# Substitutions in a nanobody against an OmpR family regulator

The surface covered by this nanobody combined the target's N-terminal segment and first strand, several loops, and a helix bearing both hydrophobic and charged side chains. The target was a DNA-binding response regulator of the OmpR family from Parvularcula, possibly a single domain of it.

Target sequence: MTTTLILLAEDNVMIGMMMQLDLQDAGYEVAGPAVTNAAALKLLAGSRPALALVDIDLKDGDSGLDLARTLKDEFDVPTLFVTGQTQEASGEALGVLTKPFQSETLLSSVEAALDYIRTGTQPAPQPGLIWF

Starting nanobody: QVKLQQSGGGLVQPGGSLRLSCAASESIAGALLLGWYRQAPGNQRELVATIGWFGKLKYADSVKGRFTISRDNAKNTVYLQMNNLEPGDTAVYYCNLETLDGGLEYEEYWGQGTQVTVSS

The predicted pose of the binder on its target:
């Protein structure tokens, strides 16, 4: 029995730290925050996250869209985008959570994504959270 | 708790075929990983084939082209079709299911094992 691991890719340090603390307080383990695609992928050594939380706009011109595609195709890891750039979101991820959000909304969205993963059944939409 | 019940093993001649079955007591639709592993005496358990959450198939190099993993979600069953068997395939085969337990923890379940013996 192993604690659920969440990969977090977010290049804003303060947002990433707040998300990490919220997730850890809720009982998850967090890999990250990673600020680039390369850093996020390096964190996959030795463990497989159940879910990745990925901002579309990452450091050094990296795209969270490319990261989500790689996570799906090469690592079998589902993604939930967490971004203010929802117009760029695409079907590589399970869905998108729109910034800004409160901690409670982050946690409920993660729970919904993990329920989706666990059951294979897409959840109902929520304000700020859209499934593809 | 999920129970995994295996069937389909036995003794075959080289070049023969077997199909292994692994029936789960609960739905496998949301499984993070469905897999078959094998262990020969004196060796560590090794991966044979897996199906990921997105349906991606992975095979050990030694079985590619000869073995096929598949699933039937309506029957909550995963299969391993083994063709052109060789003496090196002799082992106890185990099915494996990995899933989330309420979202906070991974759970891993193993079948009881079934012997496959390929006589030379």
């Amino acid at each position: 029995m192993t604690t659920t691991l969440i990969l977090l890719a977010e290049d804003n340090v303060m947002i990433g730290m707040m998300m990490q603390l919220d997730l850890q307080d809720a009982g998850y383990e967090v890999a990250g925050p990673a600020v680039t695609n390369a850093a996020a992928l390096k964190l996959l050594a030795g463990s497989r996250p159940a879910l990745a939380l990925v901002d579309i706009d990452l450091k050094d011109g990296d795209s969270g869209l490319d990261l989500a595609r790689t996570l799906k195709d090469e690592f079998d890891v589902p993604t939930l985008f967490v971004t203010g750039q929802t117009q760029e979101a695409s079907g590589e991820a399970l869905g998108v959570l729109t910034k800004p959000f409160q901690s409670e909304t982050l946690l409920s969205s993660v729970e919904a994504a993990l329920d989706y993963i666990r059951t294979g059944t897409q959840p109902a939409p929520q304000p700020g959270l859209i499934w593809f | 708790q999920v129970k995994l019940q295996q069937s389909g093993g036995g003794l075959v001649q080289p070049g023969g075929s077997l199909r292994l079955s692994c029936a789960a007591s609960e739905s496998i639709a949301g499984a993070l990983l469905l897999g078959w592993y094998r262990q020969a005496p004196g060796n560590q358990r090794e991966l044979v084939a897996t199906i990921g959450w997105f349906g991606k198939l992975k095979y050990a190099d030694s079985v590619k082209g000869r073995f096929t993993i598949s699933r039937d979600n309506a029957k909550n069953t995963v299969y391993l079709q083994m063709n052109n068997l060789e003496p090196g395939d002799t082992a106890v085969y185990y099915c494996n299911l990995e899933t989330l337990d309420g979202g906070l923890e991974y759970e891993e379940y193993w079948g009881q094992g079934t012997q496959v013996t390929v006589s030379s």

All effects on binding described here, like the structures behind them, were computed rather than measured. Numbering runs sequentially along each chain and follows no antibody scheme. Each round altered the binding loops (CDR1, CDR2 or CDR3) of the parent sequence, meaning the best design so far.

## Round 1: Gly30Pro/Tyr106Asn

Gly30Pro/Tyr106Asn gave a large predicted loss and was dropped. In CDR3, Tyr106 had lain against target residues 2–4 and Ala50, hydrogen bonding to nearby backbone, while Gly30 in CDR1 had only grazed the target. The variant could not be placed reliably. Losing the ring or stiffening CDR1 with proline could each have been responsible.

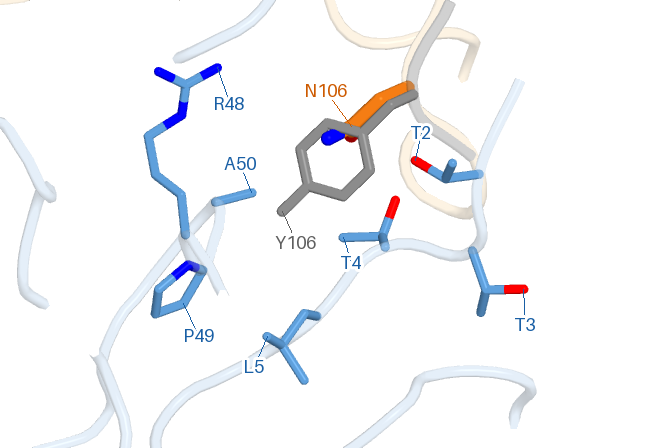
Tyr106Asn is shown with the old side chain gray, the new one orange, and target residues including Thr4 and Ala50 blue. Each close-up shows one of several predicted models, with close polar atoms joined by dashes; a bond that most other predictions lack is treated as absent in the text.

## Round 2: Trp53Tyr/Glu105Arg

Predicted affinity was higher with Trp53Tyr/Glu105Arg, which became the parent sequence. The smaller CDR2 ring kept its packing against target Pro78 and Ile117, though it lost Leu94 and a hydrogen bond to Ile117. Arg105, like the glutamate, rested on target Met1. Elsewhere, binder Leu100 and Gly103 lost contacts, while Leu104 gained the target helix at Glu111, Leu114 and Asp115. That CDR3 shift may explain the gain, but neither substitution could be credited alone.

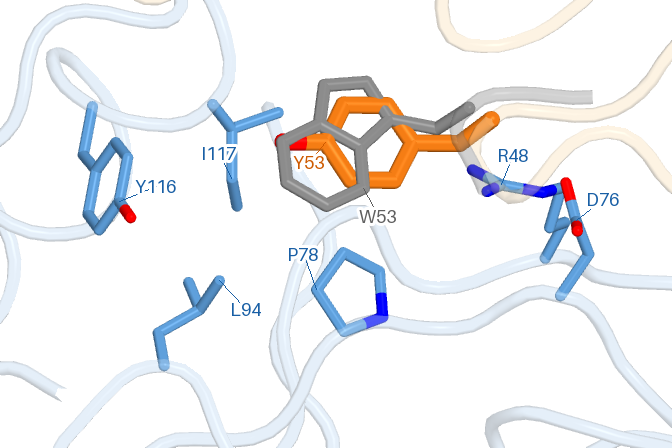
Trp53Tyr is shown beside target Asp76, Pro78, Leu94 and Ile117.

## Round 3: Tyr53Asp/Asp101Leu

Tyr53Asp/Asp101Leu was predicted to impair binding severely and was discarded. No dependable complex emerged. Aspartate would replace a ring on hydrophobic target Pro78 and Ile117 with a negative charge near Asp76, a plausible mismatch. Binder Asp101 had only brushed target Met1 and Arg118, but its replacement may also have mattered.

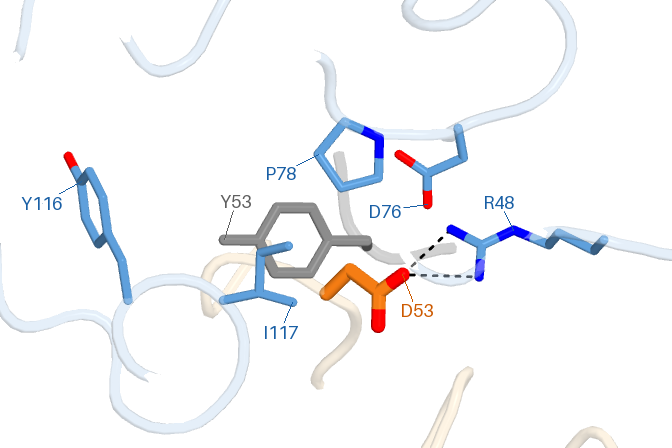
Tyr53Asp appears with target Asp76, Pro78 and Ile117.

## Round 4: Gly30Leu/Asp101Tyr

The modelled interaction got much weaker with Gly30Leu/Asp101Tyr, so the parent sequence stayed. Leu30 added packing on target Arg118, Thr119 and Gly120, whereas Tyr101 scarcely reached the target. Binder Leu104 left the target helix as CDR3 gained hydrogen bonds to target Thr4, possibly a poor exchange.

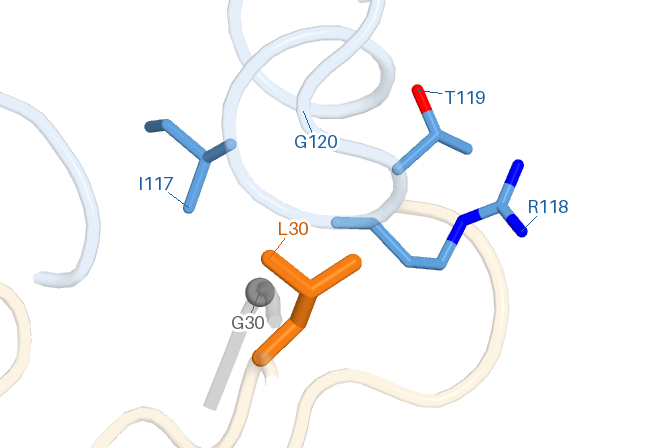
Gly30Leu is drawn against target Ile117 through Gly120.

## Round 5: Tyr53Arg/Gly102Ala

Tyr53Arg/Gly102Ala left predicted affinity about the same and was not kept. Arg53 lost target Pro78 but still lay against Ile117 and added a hydrogen bond to its backbone, perhaps compensating for the ring. Ala102, like the glycine, only skimmed target Arg118.

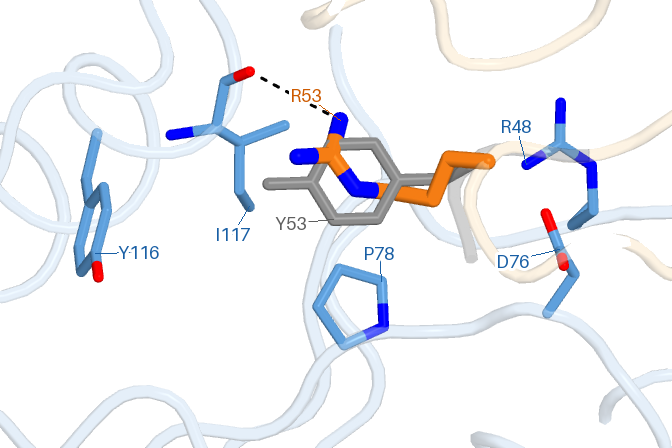
Tyr53Arg is shown among target Asp76, Pro78 and Ile117.

## Round 6: Phe54Lys/Tyr106Leu

A large predicted loss ruled out Phe54Lys/Tyr106Leu, whose position on the target was uncertain. Phe54 in CDR2 had covered target Lys72, Asp76 and Pro78, so lysine would remove a flat surface and bring like charge toward Lys72. Tyr106 in this parent made a backbone hydrogen bond with target Thr2. Either substitution could have done the damage.

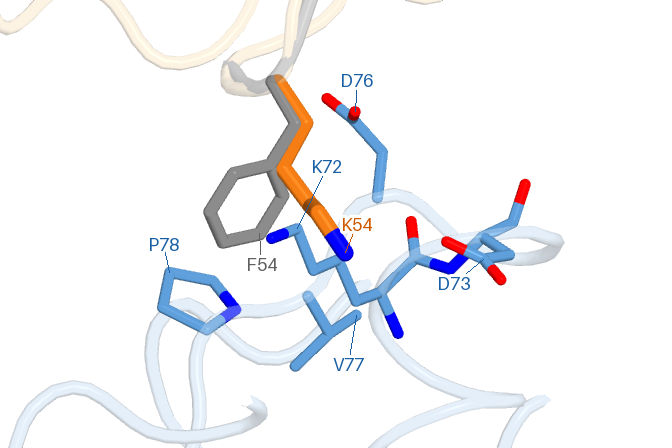
Phe54Lys is overlaid on the parent's pose near target Lys72, Asp76 and Pro78.

## Round 7: Gly52Pro/Tyr106Leu

With Gly52Pro/Tyr106Leu, predicted affinity was far lower, and the pair was dropped. No binding arrangement was convincing. Gly52 had lightly touched target Asp76, and proline might distort the backbone presenting binder Tyr53 and Phe54. However, Tyr106Leu, shared with the previous round, was equally suspect.

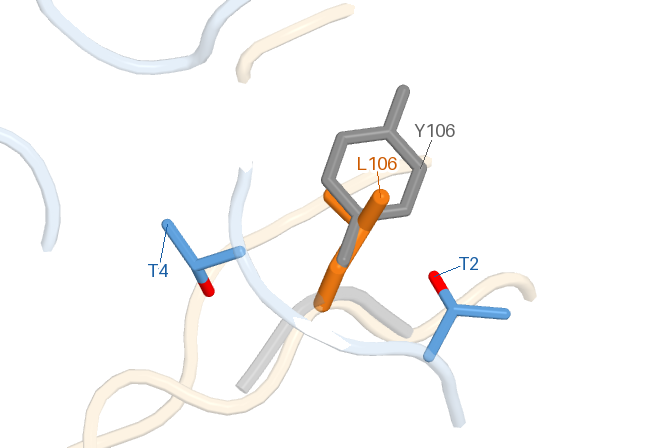
Tyr106Leu is overlaid on the parent's pose beside target Thr2 and Thr4.

## Round 8: Gly102Arg/Tyr106Gln

Gly102Arg/Tyr106Gln was predicted to improve binding, and both substitutions were carried forward. Where tyrosine had offered a backbone bond to target Thr2, Gln106 nestled against Thr4 and Ala50 and hydrogen bonded to the backbone of Leu5 and Arg48. Its flexible chain and amide tip probably suited these exposed backbone groups. Arg102 hardly touched target Arg118, so the contacts pointed to glutamine, although no variant isolated it.

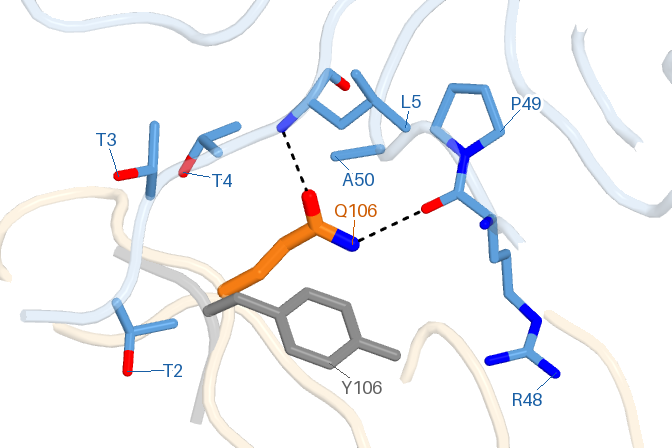
Tyr106Gln appears with target Thr4, Leu5, Arg48 and Ala50.

## Round 9: Gly30Asn

Gly30Asn made the modelled interaction stronger and joined the parent sequence. Glycine had barely reached the end of the target helix, but asparagine lay against Arg118 and Thr119 there and hydrogen bonded to their backbone. A helix's final turn leaves carbonyls without partners, which likely suited the amide. Binder Tyr53 also gained a hydrogen bond to the backbone of target Ile117.

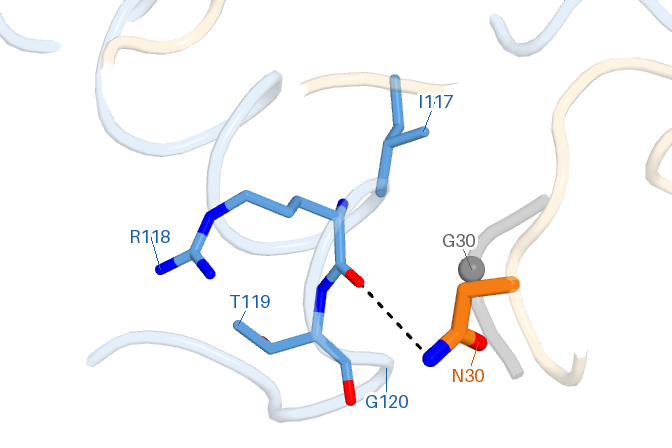
Gly30Asn is shown beside target Arg118 and Thr119.

## Round 10: Tyr53Phe/Leu104Met

Tyr53Phe/Leu104Met brought a large predicted loss and was set aside. Phe53 kept the ring's packing but, lacking a hydroxyl, lost the bond to target Ile117. Met104 stayed on the target helix, exchanging Glu111 for Arg118. The missing bond, the altered fit or both may have been costly.

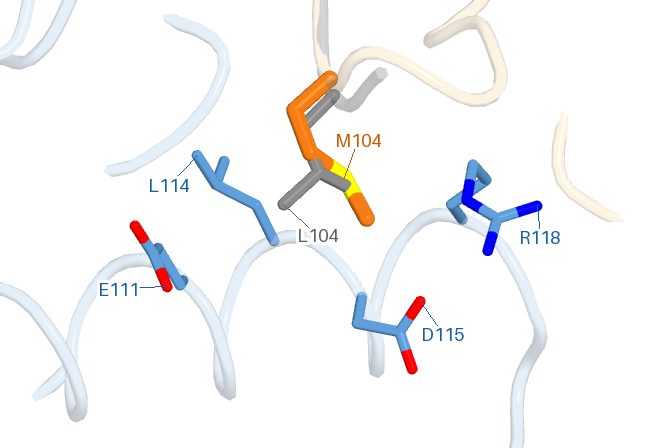
Leu104Met is drawn with target Glu111, Leu114, Asp115 and Arg118.

## Round 11: Leu100Glu

Predicted affinity fell sharply with Leu100Glu, which was rejected. Leu100 in CDR3 had sat against target Leu114, Ile117 and Arg118, and the variant had no trustworthy placement. Burying a charge on this largely hydrophobic patch probably cost more than attraction to Arg118 could repay.

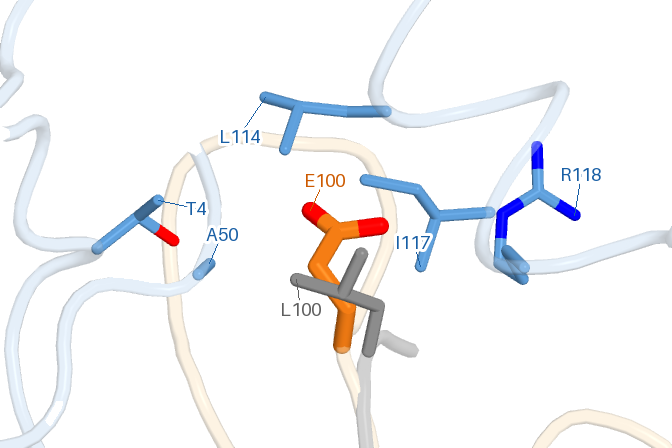
Leu100Glu appears beside target Leu114, Ile117 and Arg118.

## Round 12: Leu33Glu

Leu33Glu left the modelled interaction essentially unchanged, so leucine stayed. In CDR1, packing against target Arg48 became a salt bridge with it. The attraction may only have offset the cost of stripping water from the charges.

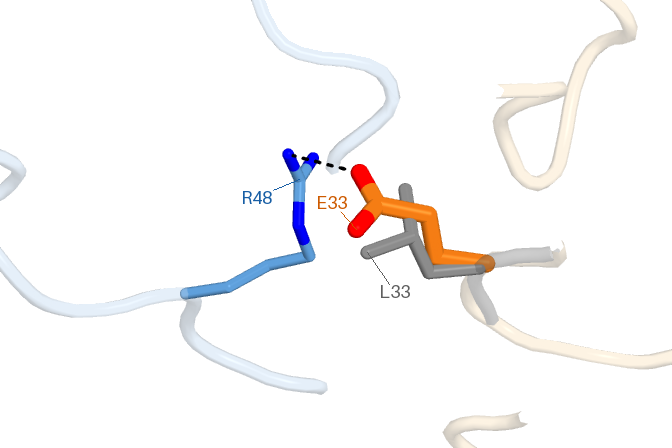
Leu33Glu is shown with target Arg48.

## Round 13: Asn30Ser/Leu104His

Asn30Ser/Leu104His was predicted to impair binding greatly and was not adopted. The shorter Ser30 held target Arg118 but lost Thr119. His104 kept the helix contacts and added a hydrogen bond to target Asp115, while binder Leu33 and Gly55 lost contacts. Serine's reduced reach or histidine's polarity beside target Leu114 could account for the result.

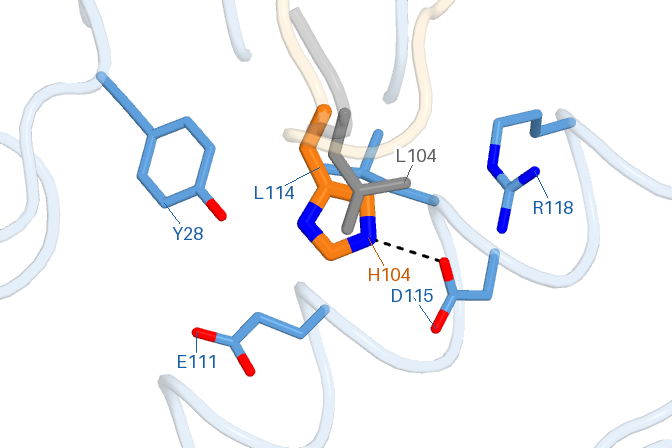
Leu104His is drawn among target Glu111, Leu114 and Asp115.

## Round 14: Asp101Tyr

Asp101Tyr alone made the modelled interaction much weaker and was discarded. Both side chains merely brushed target Arg118, so direct contacts did not explain the result, although binder Tyr53 lost its hydrogen bond to target Ile117. This substitution might therefore also have caused the loss in round 4.

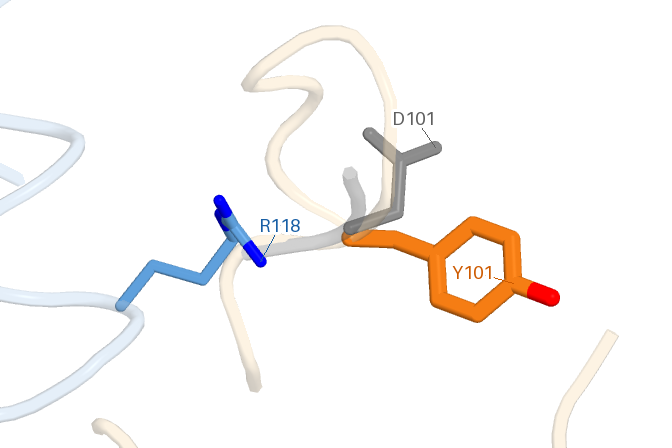
Asp101Tyr appears near target Arg118.

## Round 15: Gly52Tyr/Tyr53Asp

Gly52Tyr/Tyr53Asp produced a large predicted loss, leaving the parent sequence in place. The complex could not be modelled with confidence. Tyrosine may have crowded CDR2 near target Asp76, while aspartate again removed the ring that had covered target Pro78 and Ile117.

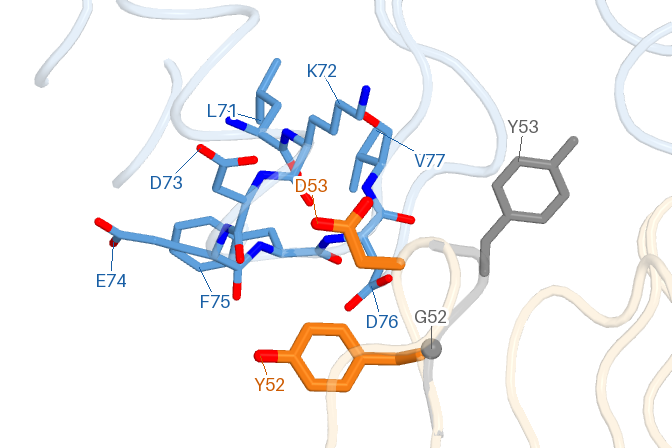
Gly52Tyr/Tyr53Asp is overlaid on the parent's pose beside target Leu71 through Val77.

## The resulting design

The best design came from round 9. It carried Gly30Asn/Trp53Tyr/Gly102Arg/Glu105Arg/Tyr106Gln, with a confidently modelled interface and far higher predicted affinity than the start.

Final sequence: QVKLQQSGGGLVQPGGSLRLSCAASESIANALLLGWYRQAPGNQRELVATIGYFGKLKYADSVKGRFTISRDNAKNTVYLQMNNLEPGDTAVYYCNLETLDRGLRQEEYWGQGTQVTVSS

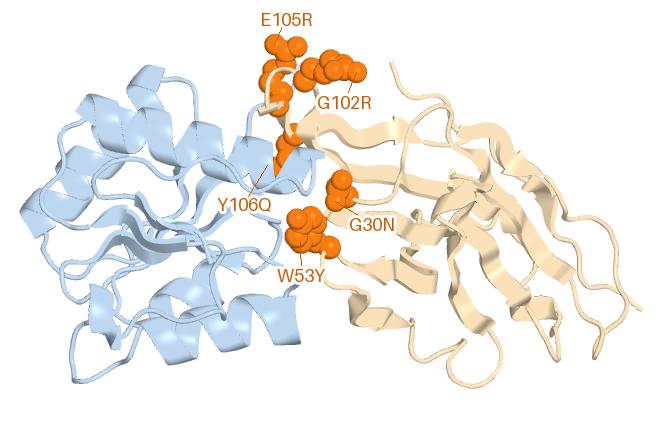
The whole complex shows the target in pale blue and the nanobody in pale orange, with substituted side chains as orange spheres.

## What this target wanted

The predictions favored polar tips that reached target backbone: binder Asn30 at Arg118 and Thr119, Tyr53 at Ile117, and Gln106 at Leu5 and Arg48. Only the gain from Asn30 was shown in isolation. They also favored nonpolar packing, with binder rings 53 and 54 around target Pro78 and leucines 100 and 104 on the helix around target Leu114. Arginine at binder position 53 and glutamate at 33 appeared tolerable.

The clearest substitutions to avoid were Leu100Glu and Asp101Tyr. On the less certain evidence of pairs, the predictions also disfavored aspartate at 53, lysine at 54, asparagine or leucine at 106, and replacing Gly52 or Leu104.